# Designing an antibody against a TRAM domain-containing protein

An arginine, long and positively charged, sits on a strand of our target, amid hydrophobic side chains and polar loops. The target is a TRAM domain-containing protein from Candidatus Minimicrobia vallesae, possibly a single domain of it, and the binder is an antibody Fv. Every structure and outcome here is computed, not measured.

Target sequence: MNKVAQVDGVKVLNINELAKSLRMSYLPGDELDLELSQKGQDSHQAVGYLKDGTMVVVENAKRYIGQTKKIEIIRSLQTDAGKMMFAKLVG

Starting antibody: VH: EVQLQQSGTVLARPGASVKMSCEASGYTFSTLFYHWVKQRPGQGLEWIGAIFRYYSTISYIQKFKGKAKLTAVTSTTSVYMELSSLTNEDSAVYYCTLLDPFELNTYWGQGTLVTVSA VL: EIVLTQSPVTLSVTPGDSVSLSCRASRDTGKELHWFQQTSHESPRLLIKYASKLQSGIPSRFSGSGSGTDFTLSINSVETEDFGMYFCQQDEPLPLTFGGGTKLEIK

The two are predicted to dock like this:
């Protein structure tokens, strides 16, 4: 079911890859590498963005702005203004 | 430990507006994320909306769009809620609460009593 | 909007009794369900987060269980300070919603 094949110049994605490319969805406990691109107004925080533009707020990460760091998702929050994610540094 | 201090009791006439405040003492990440909750006497808790102070995100439940207005001052830990076009149905205790997205701890203010009467 | 339905509405008990309070969600919330206590004329207090995670400073006689749509708050050997209102609450997605509450009262 999730298996697809490529045929002569037509790119065919498997269902899991397609779902991931259409929607960036992470659960609490998931780990990922994130580029920390700006500081939050709070002096302790840094902000990065997923490929779909989702804001990820990372606690105690100000000193790593400009770097890519491994983070653990603490929670995500769906609002009427969009999705936000909150994370901590791993290790 | 974070503590939330709310402004005092308000007596108001129908049709007026009231603006109440909530100020956090003590600092944590959770001071960035304020919720407002209404409780009429003998009734349950009703969420009004939230303001994410540093990220300029404001969310309201549909019932309170146009009734409540949330604002914040960037130079303080204070947030405000204004209720407009007051009626008797707006008489309630209004809580501010800080739901910490990282710790999931909840800090509650002491409540602001609003009484609307002619 | 997720609707939370609590039962019973009122629970009359004698100190020392053990009780269970129910919260049912209108759709699957995973474990994103929290329990609050509100005693007379005071602000609500968080007891349990994520269905079962007991908060610091809350007596161990309180416990929570459940996932999905059915959640339970249990109090083993009720003490006199436990009388009051108990609310379940969900906070993902917004709007944040509360159950109607269960009143725990002295028999």
């Amino acid at each position: 079911m999730n298996k697809v094949a490529q045929v002569d110049g037509v790119k065919v994605l498997n269902i899991n890859e397609l779902a991931k490319s259409l929607r960036m969805s992470y659960l609490p406990g998931d780990e990922l590498d994130l580029e920390l691109s700006q500081k939050g107004q709070d002096s302790h925080q840094a902000v990065g963005y997923l490929k779909d533009g989702t804001m990820v707020v990372v606690e105690n990460a100000k000193r790593y702005i400009g770097q890519t760091k491994k983070i653990e998702i603490i929670r995500s929050l769906q609002t009427d203004a969009g999705k936000m994610m909150f994370a901590k540094l791993v290790g | 430990e974070v503590q939330l201090q709310q402004s005092g009791t308000v007596l108001a006439r129908p049709g007026a507006s009231v603006k109440m405040s909530c100020e956090a003492s003590g600092y944590t990440f959770s001071t960035l994320f304020y919720h407002w909750v209404k409780q009429r006497p003998g009734q349950g808790l009703e969420w009004i909306g939230a303001i994410f102070r540093y990220y300029s995100t404001i969310s309201y439940i549909q019932k309170f769009k146009g009734k409540a207005k949330l604002t914040a001052v960037t130079s303080t830990t204070s947030v405000y809620m204004e209720l407009s076009s007051l009626t008797n149905e707006d008489s309630a205790v209004y809580y501010c609460t800080l739901l910490d997205p990282f710790e999931l701890n909840t800090y509650w203010g002491q409540g602001t009593l609003v009484t609307v009467s002619a | 909007e997720i609707v939370l339905t609590q039962s019973p509405v009122t629970l009359s008990v004698t100190p020392g009794d053990s009780v269970s309070l129910s919260c049912r969600a209108s759709r699957d919330t995973g474990k994103e369900l929290h329990w609050f206590q509100q005693t007379s004329h005071e602000s609500p207090r968080l007891l349990i987060k994520y269905a079962s995670k007991l908060q610091s400073g809350i007596p161990s006689r309180f416990s929570g269980s459940g996932s999905g749509t059915d959640f339970t708050l249990s109090i083993n050997s009720v003490e006199t300070e436990d009388f009051g209102m108990y609310f379940c609450q969900q906070d993902e997605p917004l709007p944040l919603t509360f159950g109607g509450g269960t009143k725990l009262e002295i028999k």

Numbering runs sequentially along each chain. Antibody residues are labelled heavy-chain or light-chain, and all others belong to the target. Each mutant is built on and compared with the template, the best design so far. The first template has no reliably predicted binding position.

## Mutant 1

Heavy-chain Y54P + T57V + P101V comes out behind in the prediction. Neither template nor mutant docks reliably, so no contacts explain these CDR-H2 and CDR-H3 changes.

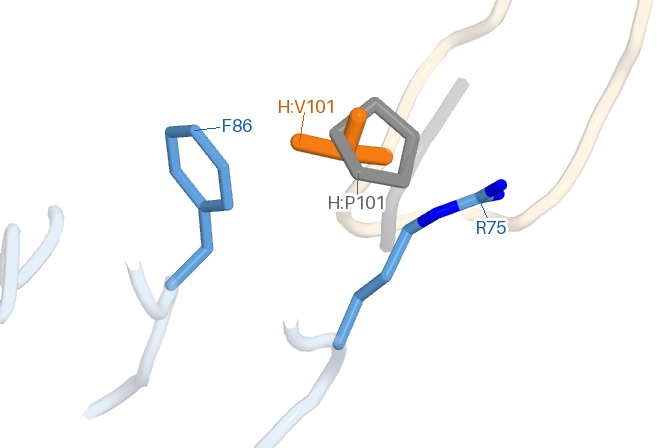
Heavy-chain P101V near Arg75 and Phe86, with the old binder laid onto the new pose; close-ups show old side chains gray, new ones orange and target residues blue. Dashes in these pictures mark polar contacts in a single prediction; the text counts only contacts that most of the models share.

## Mutant 2

Heavy-chain Y54F + light-chain E32Y is predicted to bind better and becomes the template. A defined interface appears. In CDR-L1, light-chain Tyr32 lies against Pro28 and Arg75 and hydrogen-bonds to Ser76, including its backbone. Heavy-chain Phe54 rests on Gln41. Tyrosine plausibly suits its spot by offering both a flat ring and a hydroxyl, though either change could be responsible.

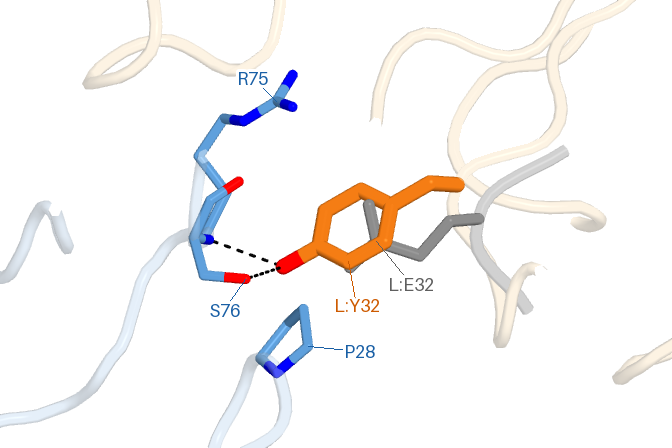
Light-chain E32Y with Pro28, Arg75 and Ser76, the old binder laid onto the new pose.

## Mutant 3

Heavy-chain Y27R + light-chain E92L is computed to be favorable and is carried forward. In CDR-L3, light-chain Glu92 touches Ser76 and Leu77 and bonds to the Gln78 backbone; its replacement keeps only a backbone-to-backbone hydrogen bond with Gln78. Heavy-chain position 27 makes no lasting contact either way. The gain may lie elsewhere, as heavy-chain Phe54 reaches Asp42 and heavy-chain Phe102 reaches Ile74.

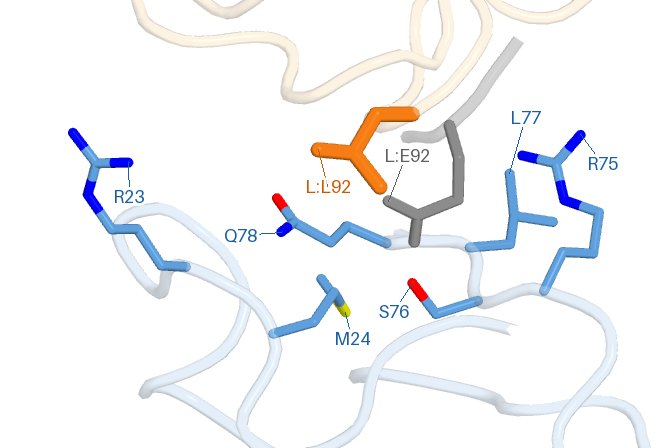
Light-chain E92L beside Ser76, Leu77 and Gln78.

## Mutant 4

With heavy-chain T31V + light-chain T29V + P93T, the design comes out ahead in the prediction, and all three changes stay. Neither valine holds a target contact, and light-chain Thr93 leans on Gln78 as the proline does. Light-chain Leu94 newly meets Leu77, perhaps because replacing proline lets CDR-L3 adjust.

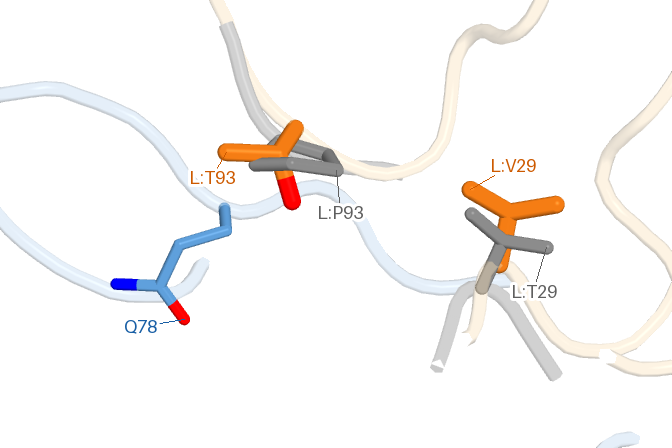
Light-chain P93T and T29V, with Gln78.

## Mutant 5

Heavy-chain F29H + light-chain Y50D is predicted to bind worse. In CDR-H1, the smaller, more polar histidine only grazes His44, where phenylalanine packs. In CDR-L2, aspartate loses the tyrosine's hydrogen bond to Arg75, probably for lack of reach, despite its complementary charge. Heavy-chain Leu104 also leaves Ile74 and Arg75, while light-chain Thr93 gains a bond to the Gln78 backbone.

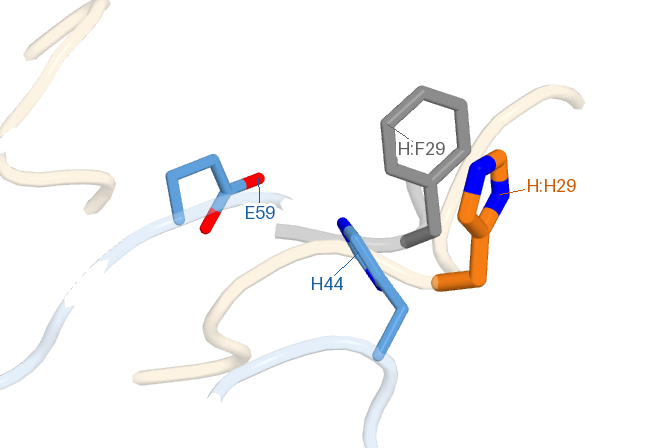
Heavy-chain F29H near His44 and Glu59.

## Mutant 6

Heavy-chain L99D + F102N is computed to be strongly unfavorable, and reliable docking disappears. In the template's CDR-H3, heavy-chain Leu99 merely brushes Arg75, but heavy-chain Phe102 covers Val57, Glu59, Ile74 and Phe86. Putting a small amide on that mostly hydrophobic patch is the likelier cause.

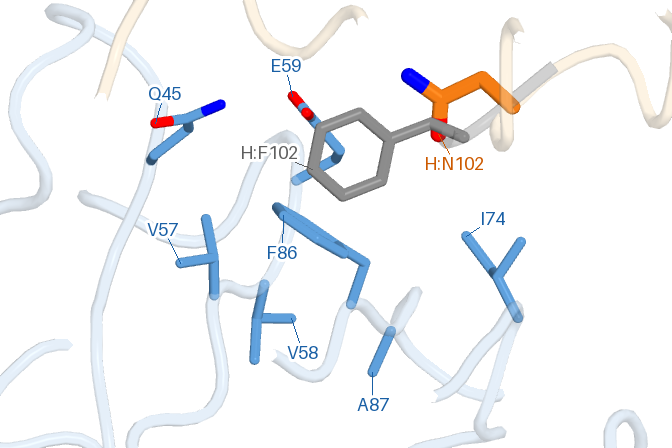
Heavy-chain F102N with Val57, Glu59, Ile74 and Phe86.

## Mutant 7

Light-chain Y32S + L94I is predicted to bind far more weakly. The isoleucine preserves the leucine's contacts with Leu77, Gln78 and Thr79. Serine, however, loses both the tyrosine's packing on Arg75 and its bond to the Ser76 backbone, suggesting that a hydroxyl without the ring is insufficient. Heavy-chain Phe102 slips off Ile74, and new contacts from heavy-chain Phe33 and Phe54 do not compensate.

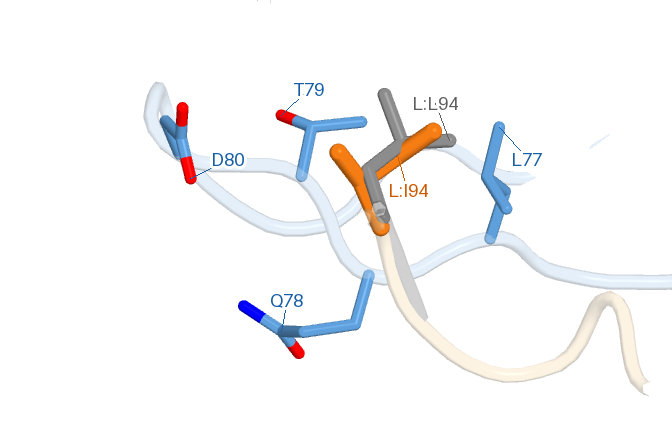
Light-chain L94I beside Leu77, Gln78 and Thr79.

## Mutant 8

Light-chain Y50F + D91F falls far behind in the prediction, with no dependable pose. In the template, light-chain Tyr50 hydrogen-bonds to Arg75, while light-chain Asp91 holds it through a salt bridge and a backbone hydrogen bond. The phenylalanines remove both polar side-chain partners at once.

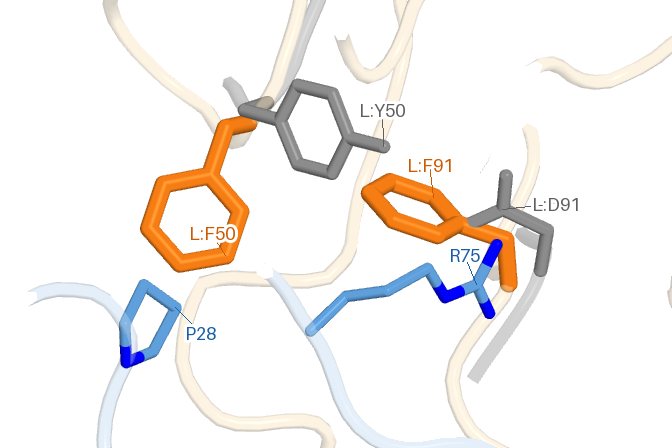
Light-chain D91F and Y50F with Pro28 and Arg75.

## Mutant 9

For heavy-chain P101F + light-chain D91W, predicted binding is much worse. Docking is again uncertain. Heavy-chain Pro101 normally fits against Arg75 and Phe86, so two bulky rings may crowd the arginine, which also loses its salt-bridge partner.

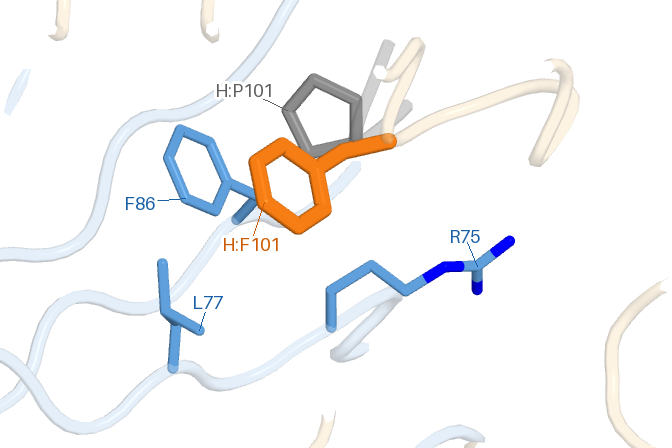
Heavy-chain P101F near Arg75, Leu77 and Phe86.

## Mutant 10

Heavy-chain S30H + light-chain Y32W is computed to be unfavorable. The histidine retains the serine's hydrogen bond to Glu59 and adds packing. Tryptophan covers Pro28 and Arg75 but lacks the tyrosine's bond to Ser76, and light-chain Tyr50 loses its bond to Arg75. The larger ring may disturb its polar surroundings.

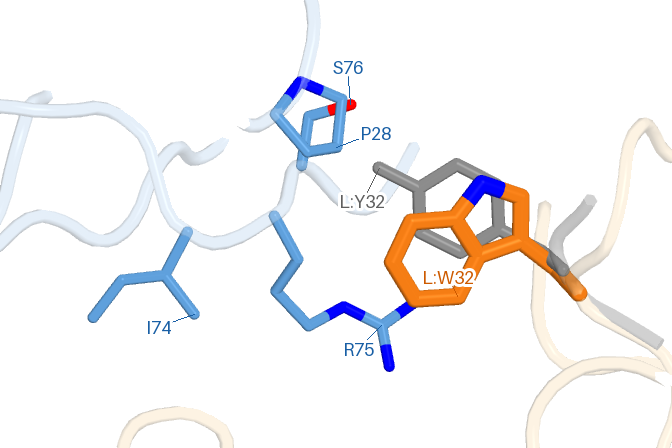
Light-chain Y32W with Pro28, Arg75 and Ser76.

## Mutant 11

Heavy-chain F29D + Y55F + L99E is predicted to bind more weakly. Aspartate gives up the packing on His44. In CDR-H2, heavy-chain residue 55 stays on Met55 but trades Lys39 and Val57 for Met84 and Phe86. Glutamate gains a salt bridge to Arg75, yet heavy-chain Leu104 leaves Ile74 and Arg75, and heavy-chain Phe33 moves from Leu77 to Phe86. The added charge pair apparently cannot offset this rearrangement.

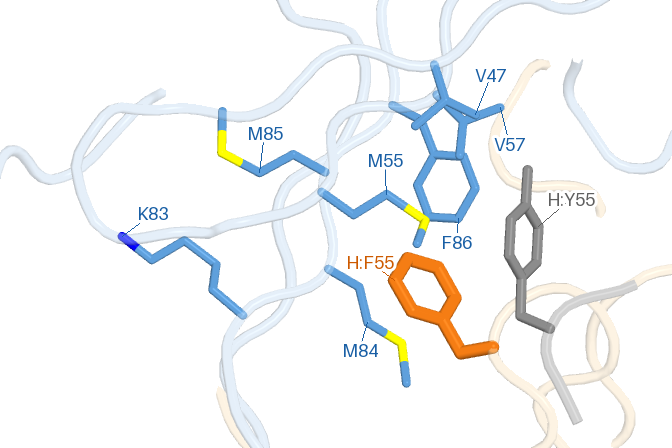
Heavy-chain Y55F among Met55, Val57, Met84 and Phe86.

## Mutant 12

Heavy-chain F54K + light-chain Y32N comes out far behind in the prediction. Lysine packs on Gln41, where phenylalanine only skims Asp42, and neighboring CDR-H2 residues gain contacts. Asparagine, though, scarcely reaches Arg75 and loses the Ser76 bond. As in mutant 7, the missing ring is the likelier problem.

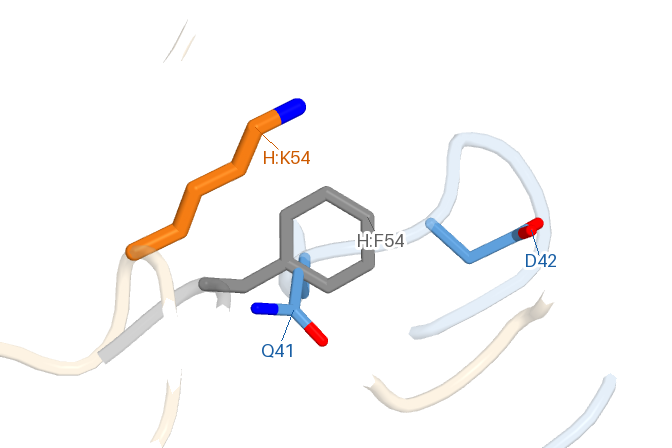
Heavy-chain F54K beside Gln41 and Asp42.

## Mutant 13

Heavy-chain Y55H + light-chain D91Y is predicted to bind much worse and has no reliable pose. Histidine shortens a side chain that spans Lys39, Met55 and Val57, while tyrosine removes the charge facing Arg75. Either loss could matter.

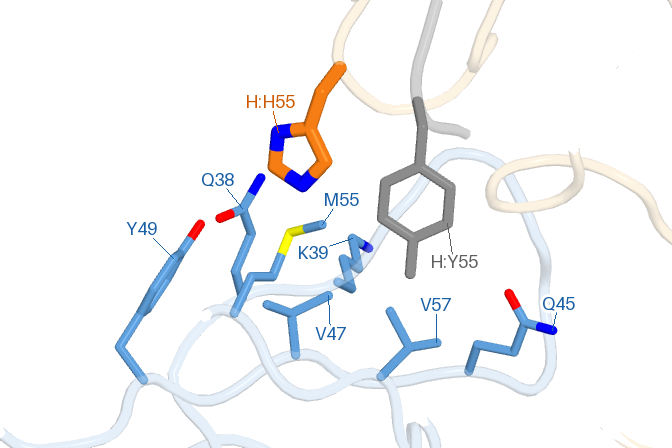
Heavy-chain Y55H with Lys39, Val47, Met55 and Val57.

## Mutant 14

Light-chain D91R + L92R is computed to be highly unfavorable. No dependable pose remains. Two positive side chains replace the salt-bridge partner of Arg75 and the neighbor that pairs with the Gln78 backbone, so repulsion is plausible. Mutants 8, 9 and 13 suggest that losing the aspartate may be enough, although none changes it alone.

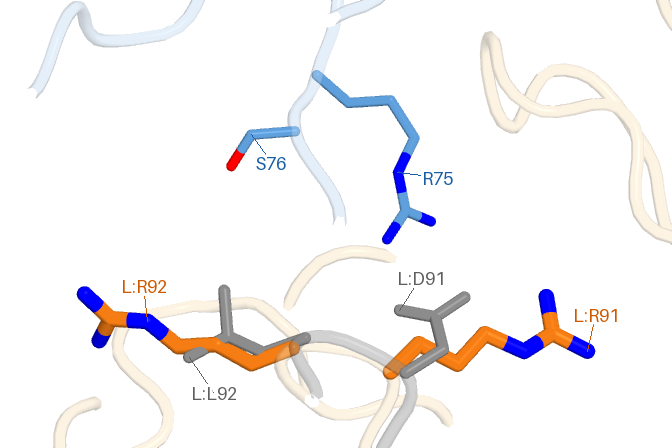
Light-chain L92R and D91R near Arg75 and Ser76, the mutant laid onto the earlier design's pose.

## Mutant 15

The prediction puts heavy-chain F102S + light-chain L92E behind the template. The glutamate keeps the backbone bond to Gln78, which needs no particular side chain. Serine touches only Glu59, giving up Val57, Ile74 and Phe86, and this lost hydrophobic packing probably explains the decline.

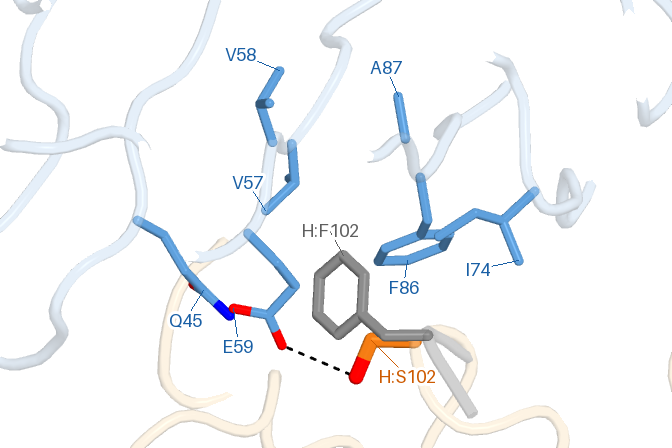
Heavy-chain F102S with Val57, Glu59, Ile74 and Phe86.

## Mutant 16

Heavy-chain F29Y + T106L + light-chain L94I is predicted to bind more tightly and becomes the template. Heavy-chain Tyr29 keeps a ring on His44, and heavy-chain position 106 still has no lasting contact. Light-chain Ile94 retains Gln78 and Thr79 but releases Leu77. Heavy-chain Phe54 gains Ser43, while heavy-chain Tyr55 loses Met55 and light-chain Tyr32 loses its Ser76 bond. These contacts do not clearly explain the gain.

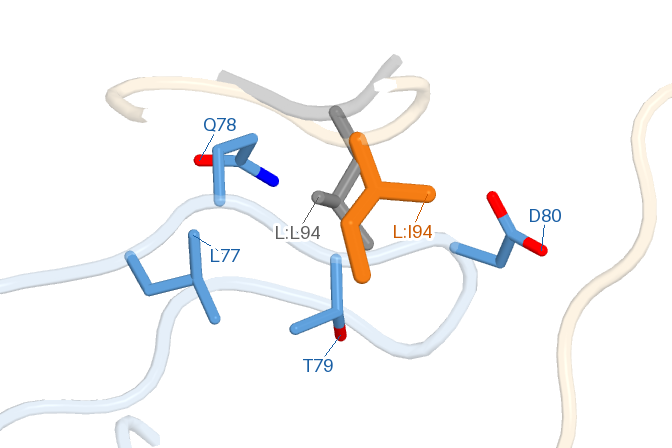
Light-chain L94I with Leu77, Gln78 and Thr79.

## Mutant 17

Heavy-chain L32V + F102S is computed to be very unfavorable. Valine grazes Gln45, where leucine has no lasting contact. Heavy-chain Phe102 spans Gln45, Val57, Glu59, Ile74 and Phe86 in this template, and serine keeps only Glu59. Small gains elsewhere, including the restored Ser76 bond, seem unable to replace the ring.

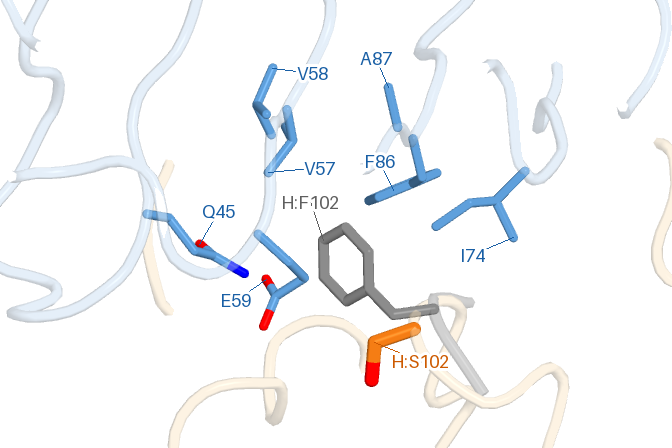
Heavy-chain F102S facing Gln45, Val57, Glu59, Ile74 and Phe86.

## Mutant 18

Heavy-chain L32V + Y55L + F102S is predicted to bind far worse. The valine brushes Gln45 and Phe86, and the leucine keeps the tyrosine's contact with Lys39 but exchanges Val47 and Val57 for Met55. Serine hardly reaches even Glu59, and heavy-chain Pro101 leaves Arg75. The uncovered hydrophobic patch again seems the main cost.

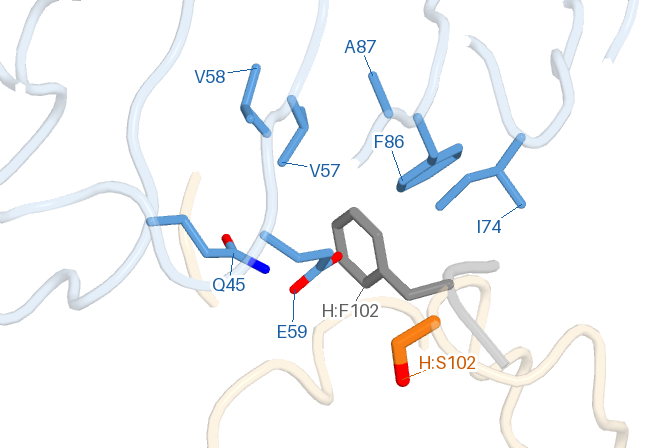
Heavy-chain F102S near Val57, Glu59, Ile74 and Phe86.

## What this target wants

The best design is mutant 16, predicted to bind far better than the start, with a confidently modelled interface. It carries heavy-chain Y27R + F29Y + T31V + Y54F + T106L and light-chain T29V + E32Y + E92L + P93T + L94I.

Final antibody: VH: EVQLQQSGTVLARPGASVKMSCEASGRTYSVLFYHWVKQRPGQGLEWIGAIFRFYSTISYIQKFKGKAKLTAVTSTTSVYMELSSLTNEDSAVYYCTLLDPFELNLYWGQGTLVTVSA VL: EIVLTQSPVTLSVTPGDSVSLSCRASRDVGKYLHWFQQTSHESPRLLIKYASKLQSGIPSRFSGSGSGTDFTLSINSVETEDFGMYFCQQDLTIPLTFGGGTKLEIK

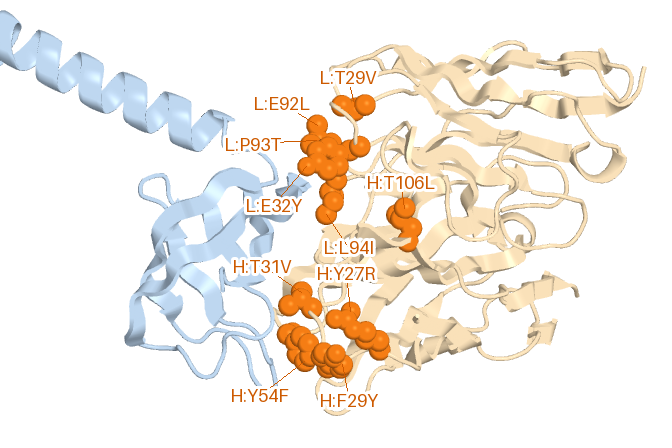
The final complex, with the target pale blue, the binder pale orange and side chains that differ from the start as orange spheres.

The predictions favor surrounding Arg75 with complementary groups: a carboxylate from light-chain Asp91, a hydroxyl from light-chain Tyr50, a ring from light-chain Tyr32, and compact hydrophobic packing from heavy-chain Pro101 and Leu104.

They also favor aromatic cover nearby. Heavy-chain Phe102 lies over Val57, Ile74 and Phe86, heavy-chain Phe52 over Met84 and Phe86, and heavy-chain Tyr55 over Lys39, Val47 and Val57. Heavy-chain Tyr29 and Phe54 meet the loop from Asp42 to His44. Light-chain positions 92 and 94 pair with Gln78 through their backbones and appear more tolerant of side-chain changes.

Since changes always come in groups, individual effects remain inferences. The predictions argue most consistently against aromatic or positive replacements for light-chain Asp91, and against small polar residues in place of heavy-chain Phe102 or light-chain Tyr32.